Target, an odorant-binding protein from Braconidae: MAKFLLSFVNILLLVAYVQSGPVPEEFLDVQPTIRATCVKESGIPSEDLVNKAAKGEFTDDPQLKCYLKCIFDQFRLVSKRGINFDAMLALSPPSMKESATKMIKECRETKGKEGDLCDLSYEVTKCLYNSNPETYFIL

Starting binder, a 117-residue nanobody: EVQLVESGGGLVQPGRSLTLSCAASGFPFSSFMMGWYRQAPGKQRELVAAILGGKISYADSVKGRFTISRDNAKNSIYLQMNSLRPEDTALYYCAAFKLDEGLRRYWGQGTQVTVSS

The predicted pose of the binder on its target:
Amino acid sequence: MAKFLLSFVNILLLVAYVQSGPVPEEFLDVQPTIRATCVKESGIPSEDLVNKAAKGEFTDDPQLKCYLKCIFDQFRLVSKRGINFDAMLALSPPSMKESATKMIKECRETKGKEGDLCDLSYEVTKCLYNSNPETYFIL
Amino acid sequence: EVQLVESGGGLVQPGRSLTLSCAASGFPFSSFMMGWYRQAPGKQRELVAAILGGKISYADSVKGRFTISRDNAKNSIYLQMNSLRPEDTALYYCAAFKLDEGLRRYWGQGTQVTVSS
Repeated sequence: MAKFLLSFVNILLLVAYVQSGPVPEEFLDVQPTIRATCVKESGIPSEDLVNKAAKGEFTDDPQLKCYLKCIFDQFRLVSKRGINFDAMLALSPPSMKESATKMIKECRETKGKEGDLCDLSYEVTKCLYNSNPETYFIL
Repeated sequence: EVQLVESGGGLVQPGRSLTLSCAASGFPFSSFMMGWYRQAPGKQRELVAAILGGKISYADSVKGRFTISRDNAKNSIYLQMNSLRPEDTALYYCAAFKLDEGLRRYWGQGTQVTVSS
């Protein structure tokens, strides 16, 4: 039973690598509520732009940028001081710690437009995708 | 310490209604996502409804029949269950999620809902 279950999990991880990373199991049950919250707060008219961003297609859209900022805000990862990369690493699932460490090291110095946390969040998200498309995910 | 205390479970006939309550203490209520889960015998625990910042999601199986609500003044959430069916029979759990600590989850003891003729 446990051996068969572990094999099933490994198959899902392989599919994730091909498809730009699925949402980790730790977030699956909360994802719909968080997404609904950030769709409302950003004013984004549909989830289409979010689904494209999940696949690495980053439309230059102000509402998508603020959707991404809202996601970081739900986890207390963004403030007037910018993105808290140490907290982001601490929140990463154990199975992703090595990949997250590399991605954060590469993206830690990412800048957005001055005073624009939505733009900063967007640029950081793009950096994370470019650093490791297979592990990258968004809610 | 975080405490979640469910109440309101019971035995009801199909088609009737029941309201579950969950009183929360020991944490800053507004910083938590709250939800109702259920676990039927021999099945995995499943999310029924969740609420965060006034935004709500439901499992497809309960949409239109169940309503989650939140009273921040009483640190409580509720689940209004209408048009109950035998397949709604389960142990119902209140859950709280600390989003900024890796989705750390806190669970109540559960309250039994049995829908039977």

The site was mostly helical, with a hydrophobic patch (target F27, V30, I34 and F75) bordered by acidic E26 and D29, polar T33 and T37, and basic K40 and R76. The nanobody met it with all three CDRs and framework residues Y37 and L47. Numbering is sequential along each chain, with no antibody scheme, and residues below are the binder's unless marked as the target's.

All structures and binding changes came from a prediction model's assessment of each variant, not from measurement. Each design was compared with its parent, the best design up to that point.

M33L in CDR1 likely disfavored complex formation. M33 had rested against target V30 and T33, and with leucine the model could not place the binder reliably. A shorter, branched side chain may have fitted less well than flexible methionine.

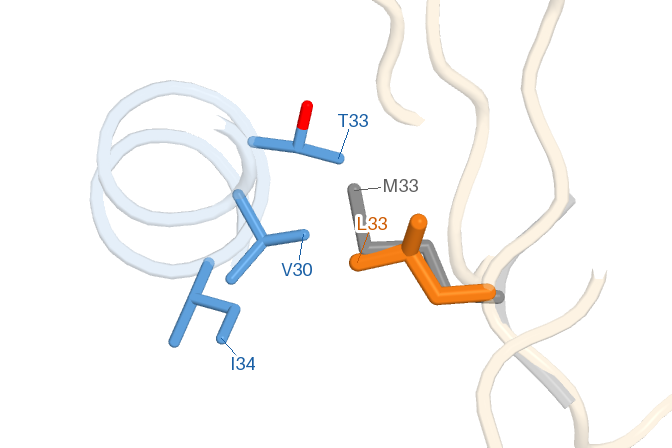
M33L beside target V30, T33 and I34, with the old side chain gray, the new one orange and target residues blue. In every panel, a dashed line is a polar contact in that particular model; the text counts only contacts that most of the models share.

L99Y in CDR3 came with a predicted loss in binding. L99 had contacted target I34 and F75, whereas the variant had no dependable pose. The tyrosine ring was perhaps too bulky for that spot.

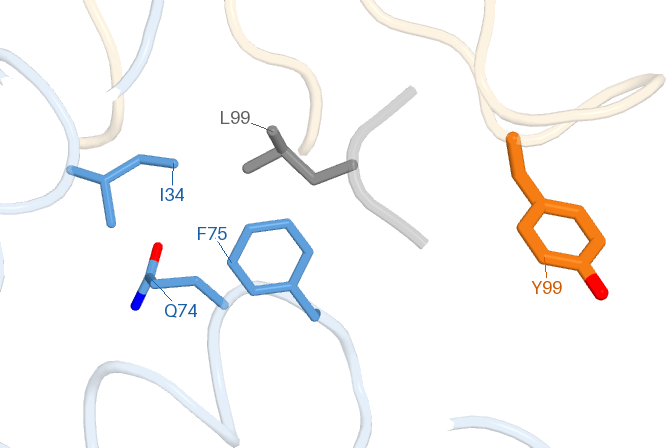
L99Y laid onto the parent's pose, near target I34, Q74 and F75.

With S57D in CDR2, modelled binding weakened. S57 had touched target P32 and T33 and hydrogen-bonded to the latter. Aspartate left the docking uncertain, possibly because it put a charge where a small hydroxyl had fitted.

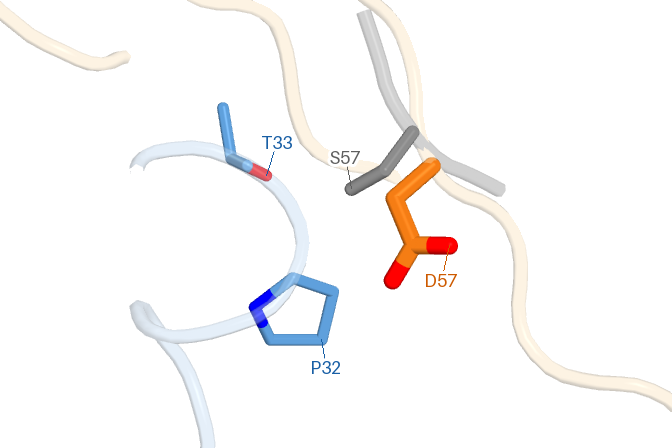
S57D next to target P32 and T33.

The model said D100W in CDR3 strengthened the interface, so this became the parent. D100 had lain against target R76 without a salt bridge. Tryptophan kept that contact and reached target F75, while L99 picked up target Q74. A broad ring probably offered the arginine a better packing surface.

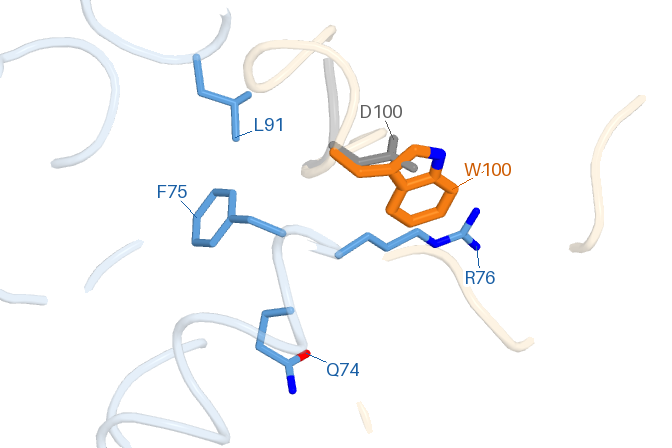
D100W among target Q74, F75, R76 and L91.

Predicted affinity fell sharply following M33S. No trustworthy pose emerged, and serine was presumably too small to replace methionine's packing against target V30 and T33.

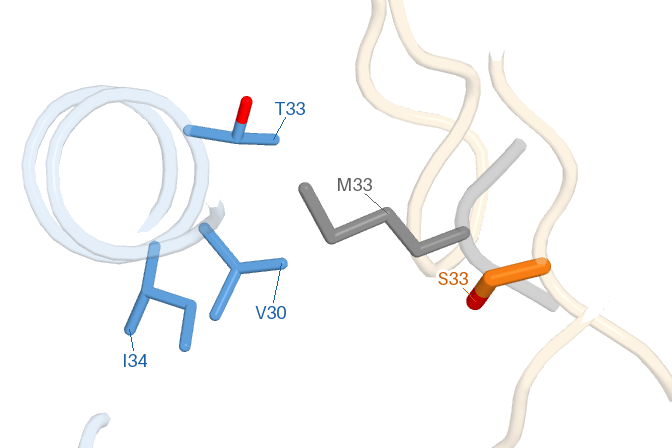
M33S with target V30, T33 and I34.

L52I in CDR2 was predicted to disfavor the complex. L52 had contacted target I34 and T37, with a backbone hydrogen bond to the latter. Isoleucine instead met target V30 and I34 in a shifted pose. New contacts appeared, including a salt bridge from K55 to target E41, but M33 lost target V30 and T33, and L47 lost target D29. Branching nearer the backbone may have forced this unfavorable trade.

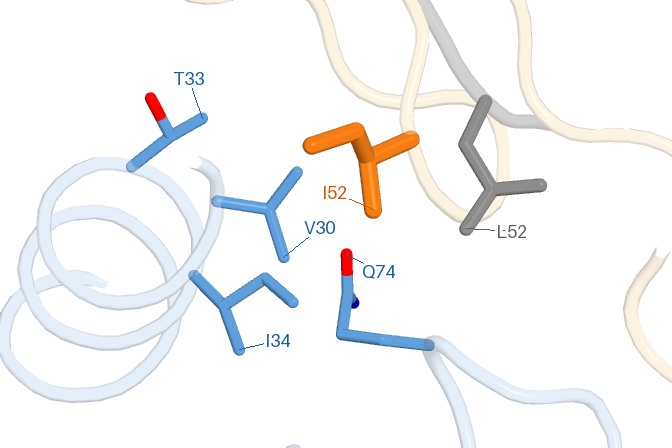
L52I near target V30, T33, I34 and Q74, with the parent laid onto the new pose.

L52N made essentially no difference to computed binding, and leucine stayed. Asparagine kept the backbone hydrogen bond and added hydrogen bonds to target T37 and Q74. These plausibly offset the loss of leucine's packing and of L99's contact with target Q74.

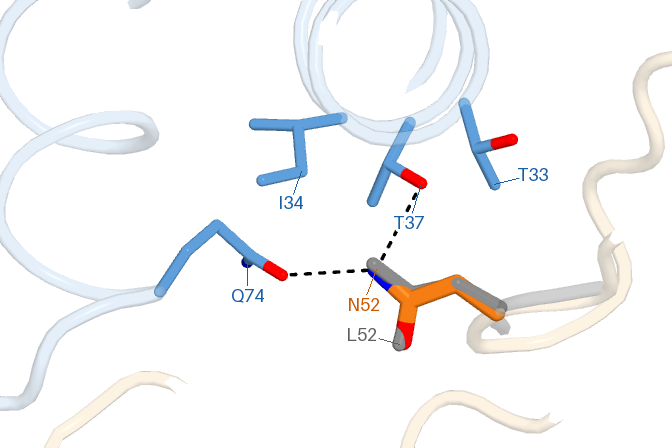
L52N among target T33, I34, T37 and Q74.

With K55T in CDR2, predicted binding improved, and the replacement was carried forward. Lysine had lain along target A36, T37 and K40, and threonine kept only the first two. Removing a positive charge beside target K40 probably relieved repulsion.

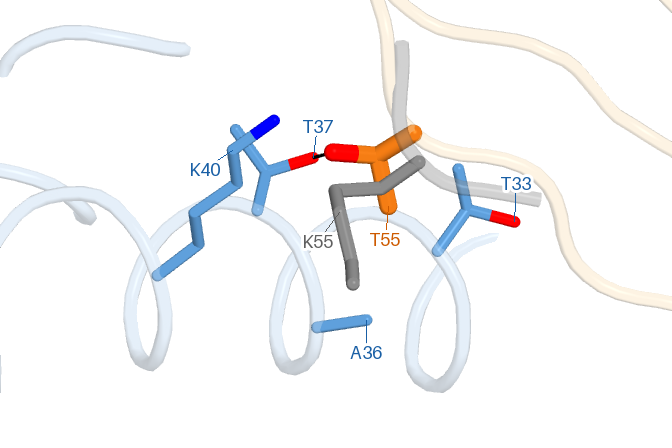
K55T facing target A36, T37 and K40.

According to the model, L99M left the interface about as strong, so it was not kept. Methionine touched target I34, Q74 and F75 just as leucine had, consistent with their similar size and hydrophobicity. Elsewhere, M33 and L47 gained some packing while W100 and L103 lost some.

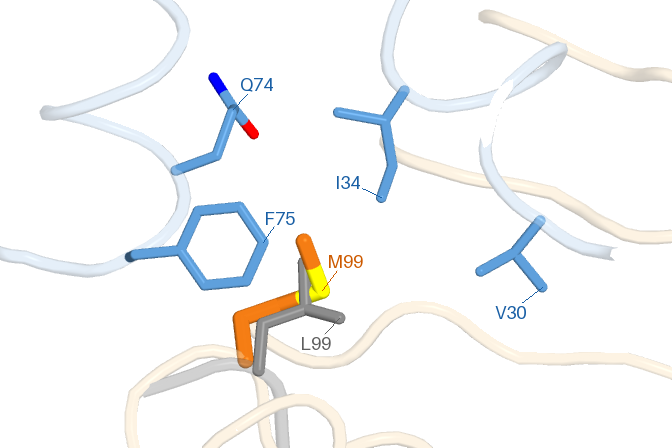
L99M against target I34, Q74 and F75.

Expected affinity was maintained following W100Y, and the parent kept tryptophan. Tyrosine still lay against target R76 but lost target F75, suggesting that a ring beside the arginine mattered more than the extra reach.

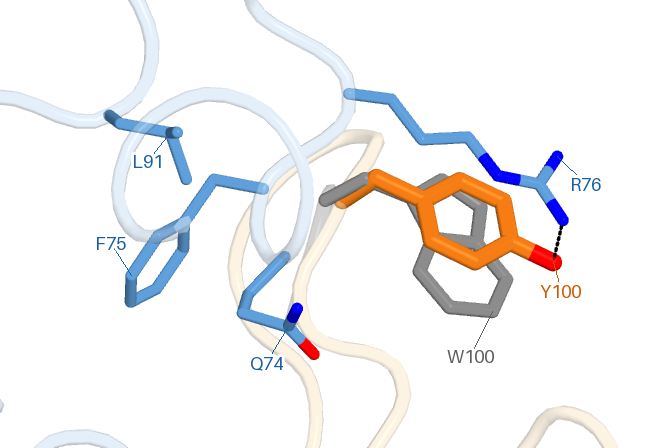
W100Y near target F75 and R76.

L103R in CDR3 was predicted to strongly disfavor complex formation. L103 had nestled against target E26, F27 and F75, and the variant could not be docked with confidence. Despite the nearby glutamate, those aromatic rings probably made a poor home for a charged group.

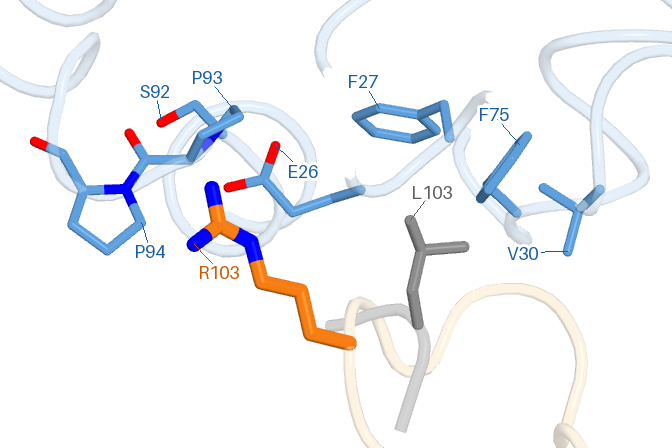
L103R laid onto the parent's pose, near target E26, F27, V30 and F75.

For G54Y in CDR2, the computed consequence was a loss. Glycine had only grazed target K40, and tyrosine found no consistent partner, so the contacts did not explain the drop.

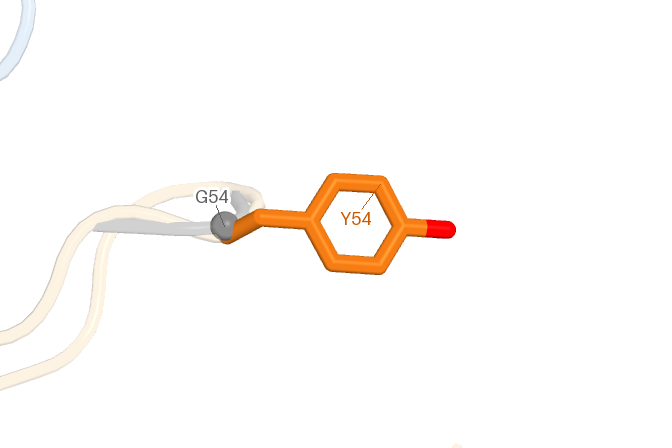
G54Y, with no target residue close enough to draw.

With T55R, modelled binding weakened greatly. Arginine kept the contacts with target A36 and T37 but brought positive charge back beside target K40. A backbone hydrogen bond gained between L52 and target T37 did not compensate, which supported the repulsion reading of K55T.

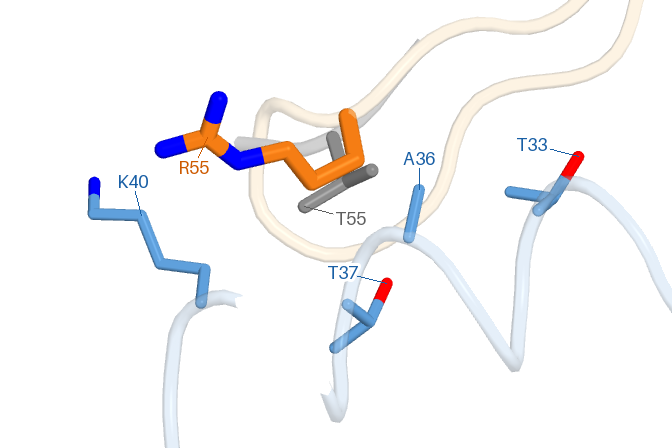
T55R alongside target A36, T37 and K40.

The model indicated that F97I in CDR3 strengthened the interface, making this design the parent. Both side chains touched target V30, so the contacts alone gave no reason. The smaller isoleucine may simply have fitted more comfortably.

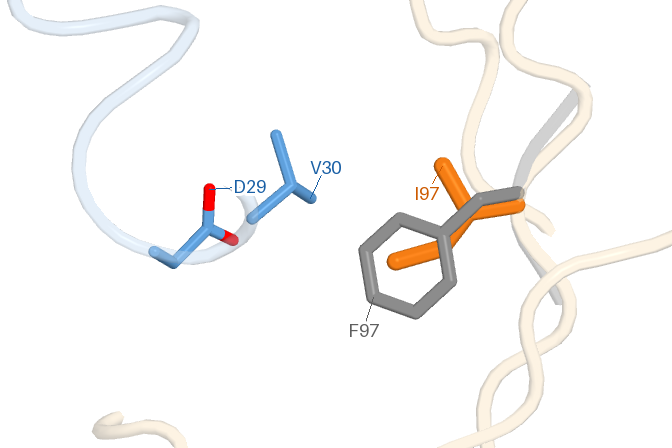
F97I beside target D29 and V30.

Predicted affinity decreased following R105F. Arginine had formed a salt bridge with target D29 and a hydrogen bond to the backbone of target E26. Phenylalanine could make neither, the likely cause, and only brushed target E26 and V30. W100 and L103 also lost contact with target F75.

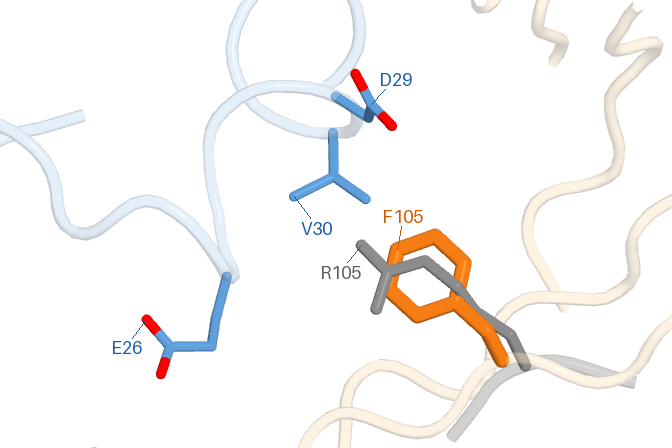
R105F with target E26, D29 and V30.

G54D favored complex formation in the prediction and was kept. Like glycine, aspartate hardly touched target K40, though longer-range attraction to that lysine could explain why it helped where tyrosine had not. T55 gained a hydrogen bond to target T37, while W100 and L103 lost target F75, and L103 also lost target E26.

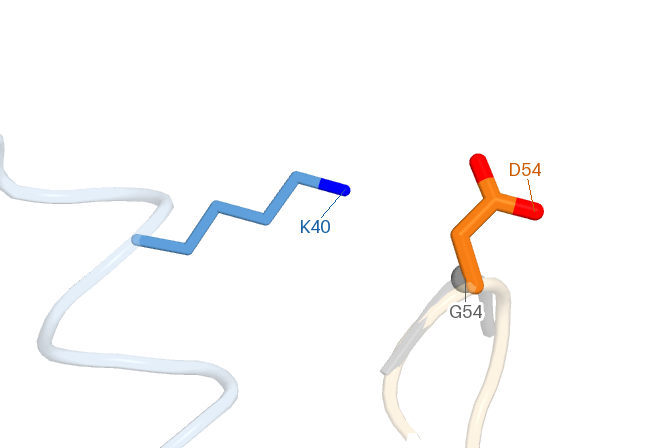
G54D near target K40.

L99D brought a large loss in predicted binding. Leucine's packing against target I34, Q74 and F75 gave way to glancing contacts with target Q74, F75 and L91. A short, charged side chain was presumably costly to bury against this largely hydrophobic surface.

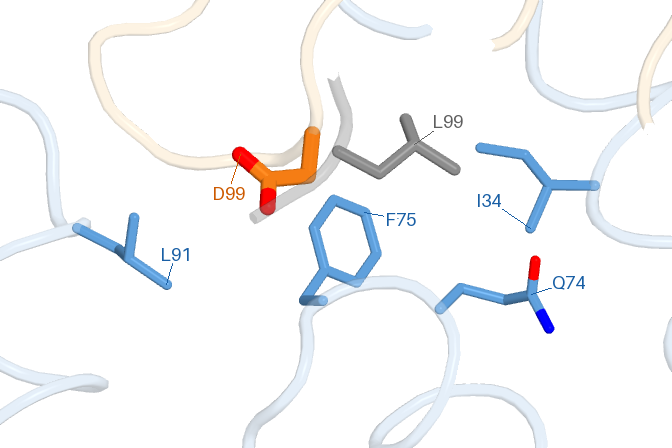
L99D among target I34, Q74, F75 and L91.

The best design overall was G54D+K55T+F97I+D100W, with a confidently modelled interface and far better predicted binding than the start.

Its sequence: EVQLVESGGGLVQPGRSLTLSCAASGFPFSSFMMGWYRQAPGKQRELVAAILGDTISYADSVKGRFTISRDNAKNSIYLQMNSLRPEDTALYYCAAIKLWEGLRRYWGQGTQVTVSS

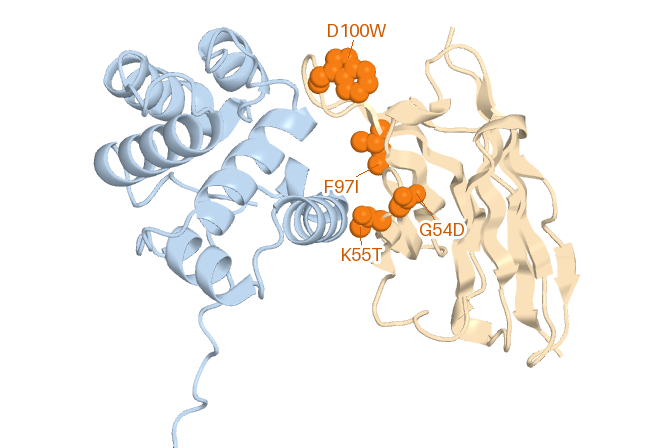
The final complex, with the target pale blue, the binder pale orange and the side chains of G54D+K55T+F97I+D100W as orange spheres.

For this target, the predictions favored a closely fitted nonpolar center: methionine at 33 over target V30, T33 and I34, isoleucine rather than phenylalanine at 97 against target V30, leucine or methionine at 99 against target I34, Q74 and F75, and leucine at 103 on target F27. Beside that center, they favored tryptophan or tyrosine at 100 against target R76.

Around the rim, the preferred model had R105 and Y37 bonding to target D29, with L47 resting against it, and the small hydroxyl residues S57 and T55 bonding to target T33 and T37, respectively. Aspartate suited position 54 near target K40, and position 52 accepted leucine or asparagine. The predictions argued against positive charge at 55, aspartate at 57 or 99, arginine at 103, tyrosine at 54 or 99, isoleucine at 52, shortening M33, and giving up the R105 salt bridge.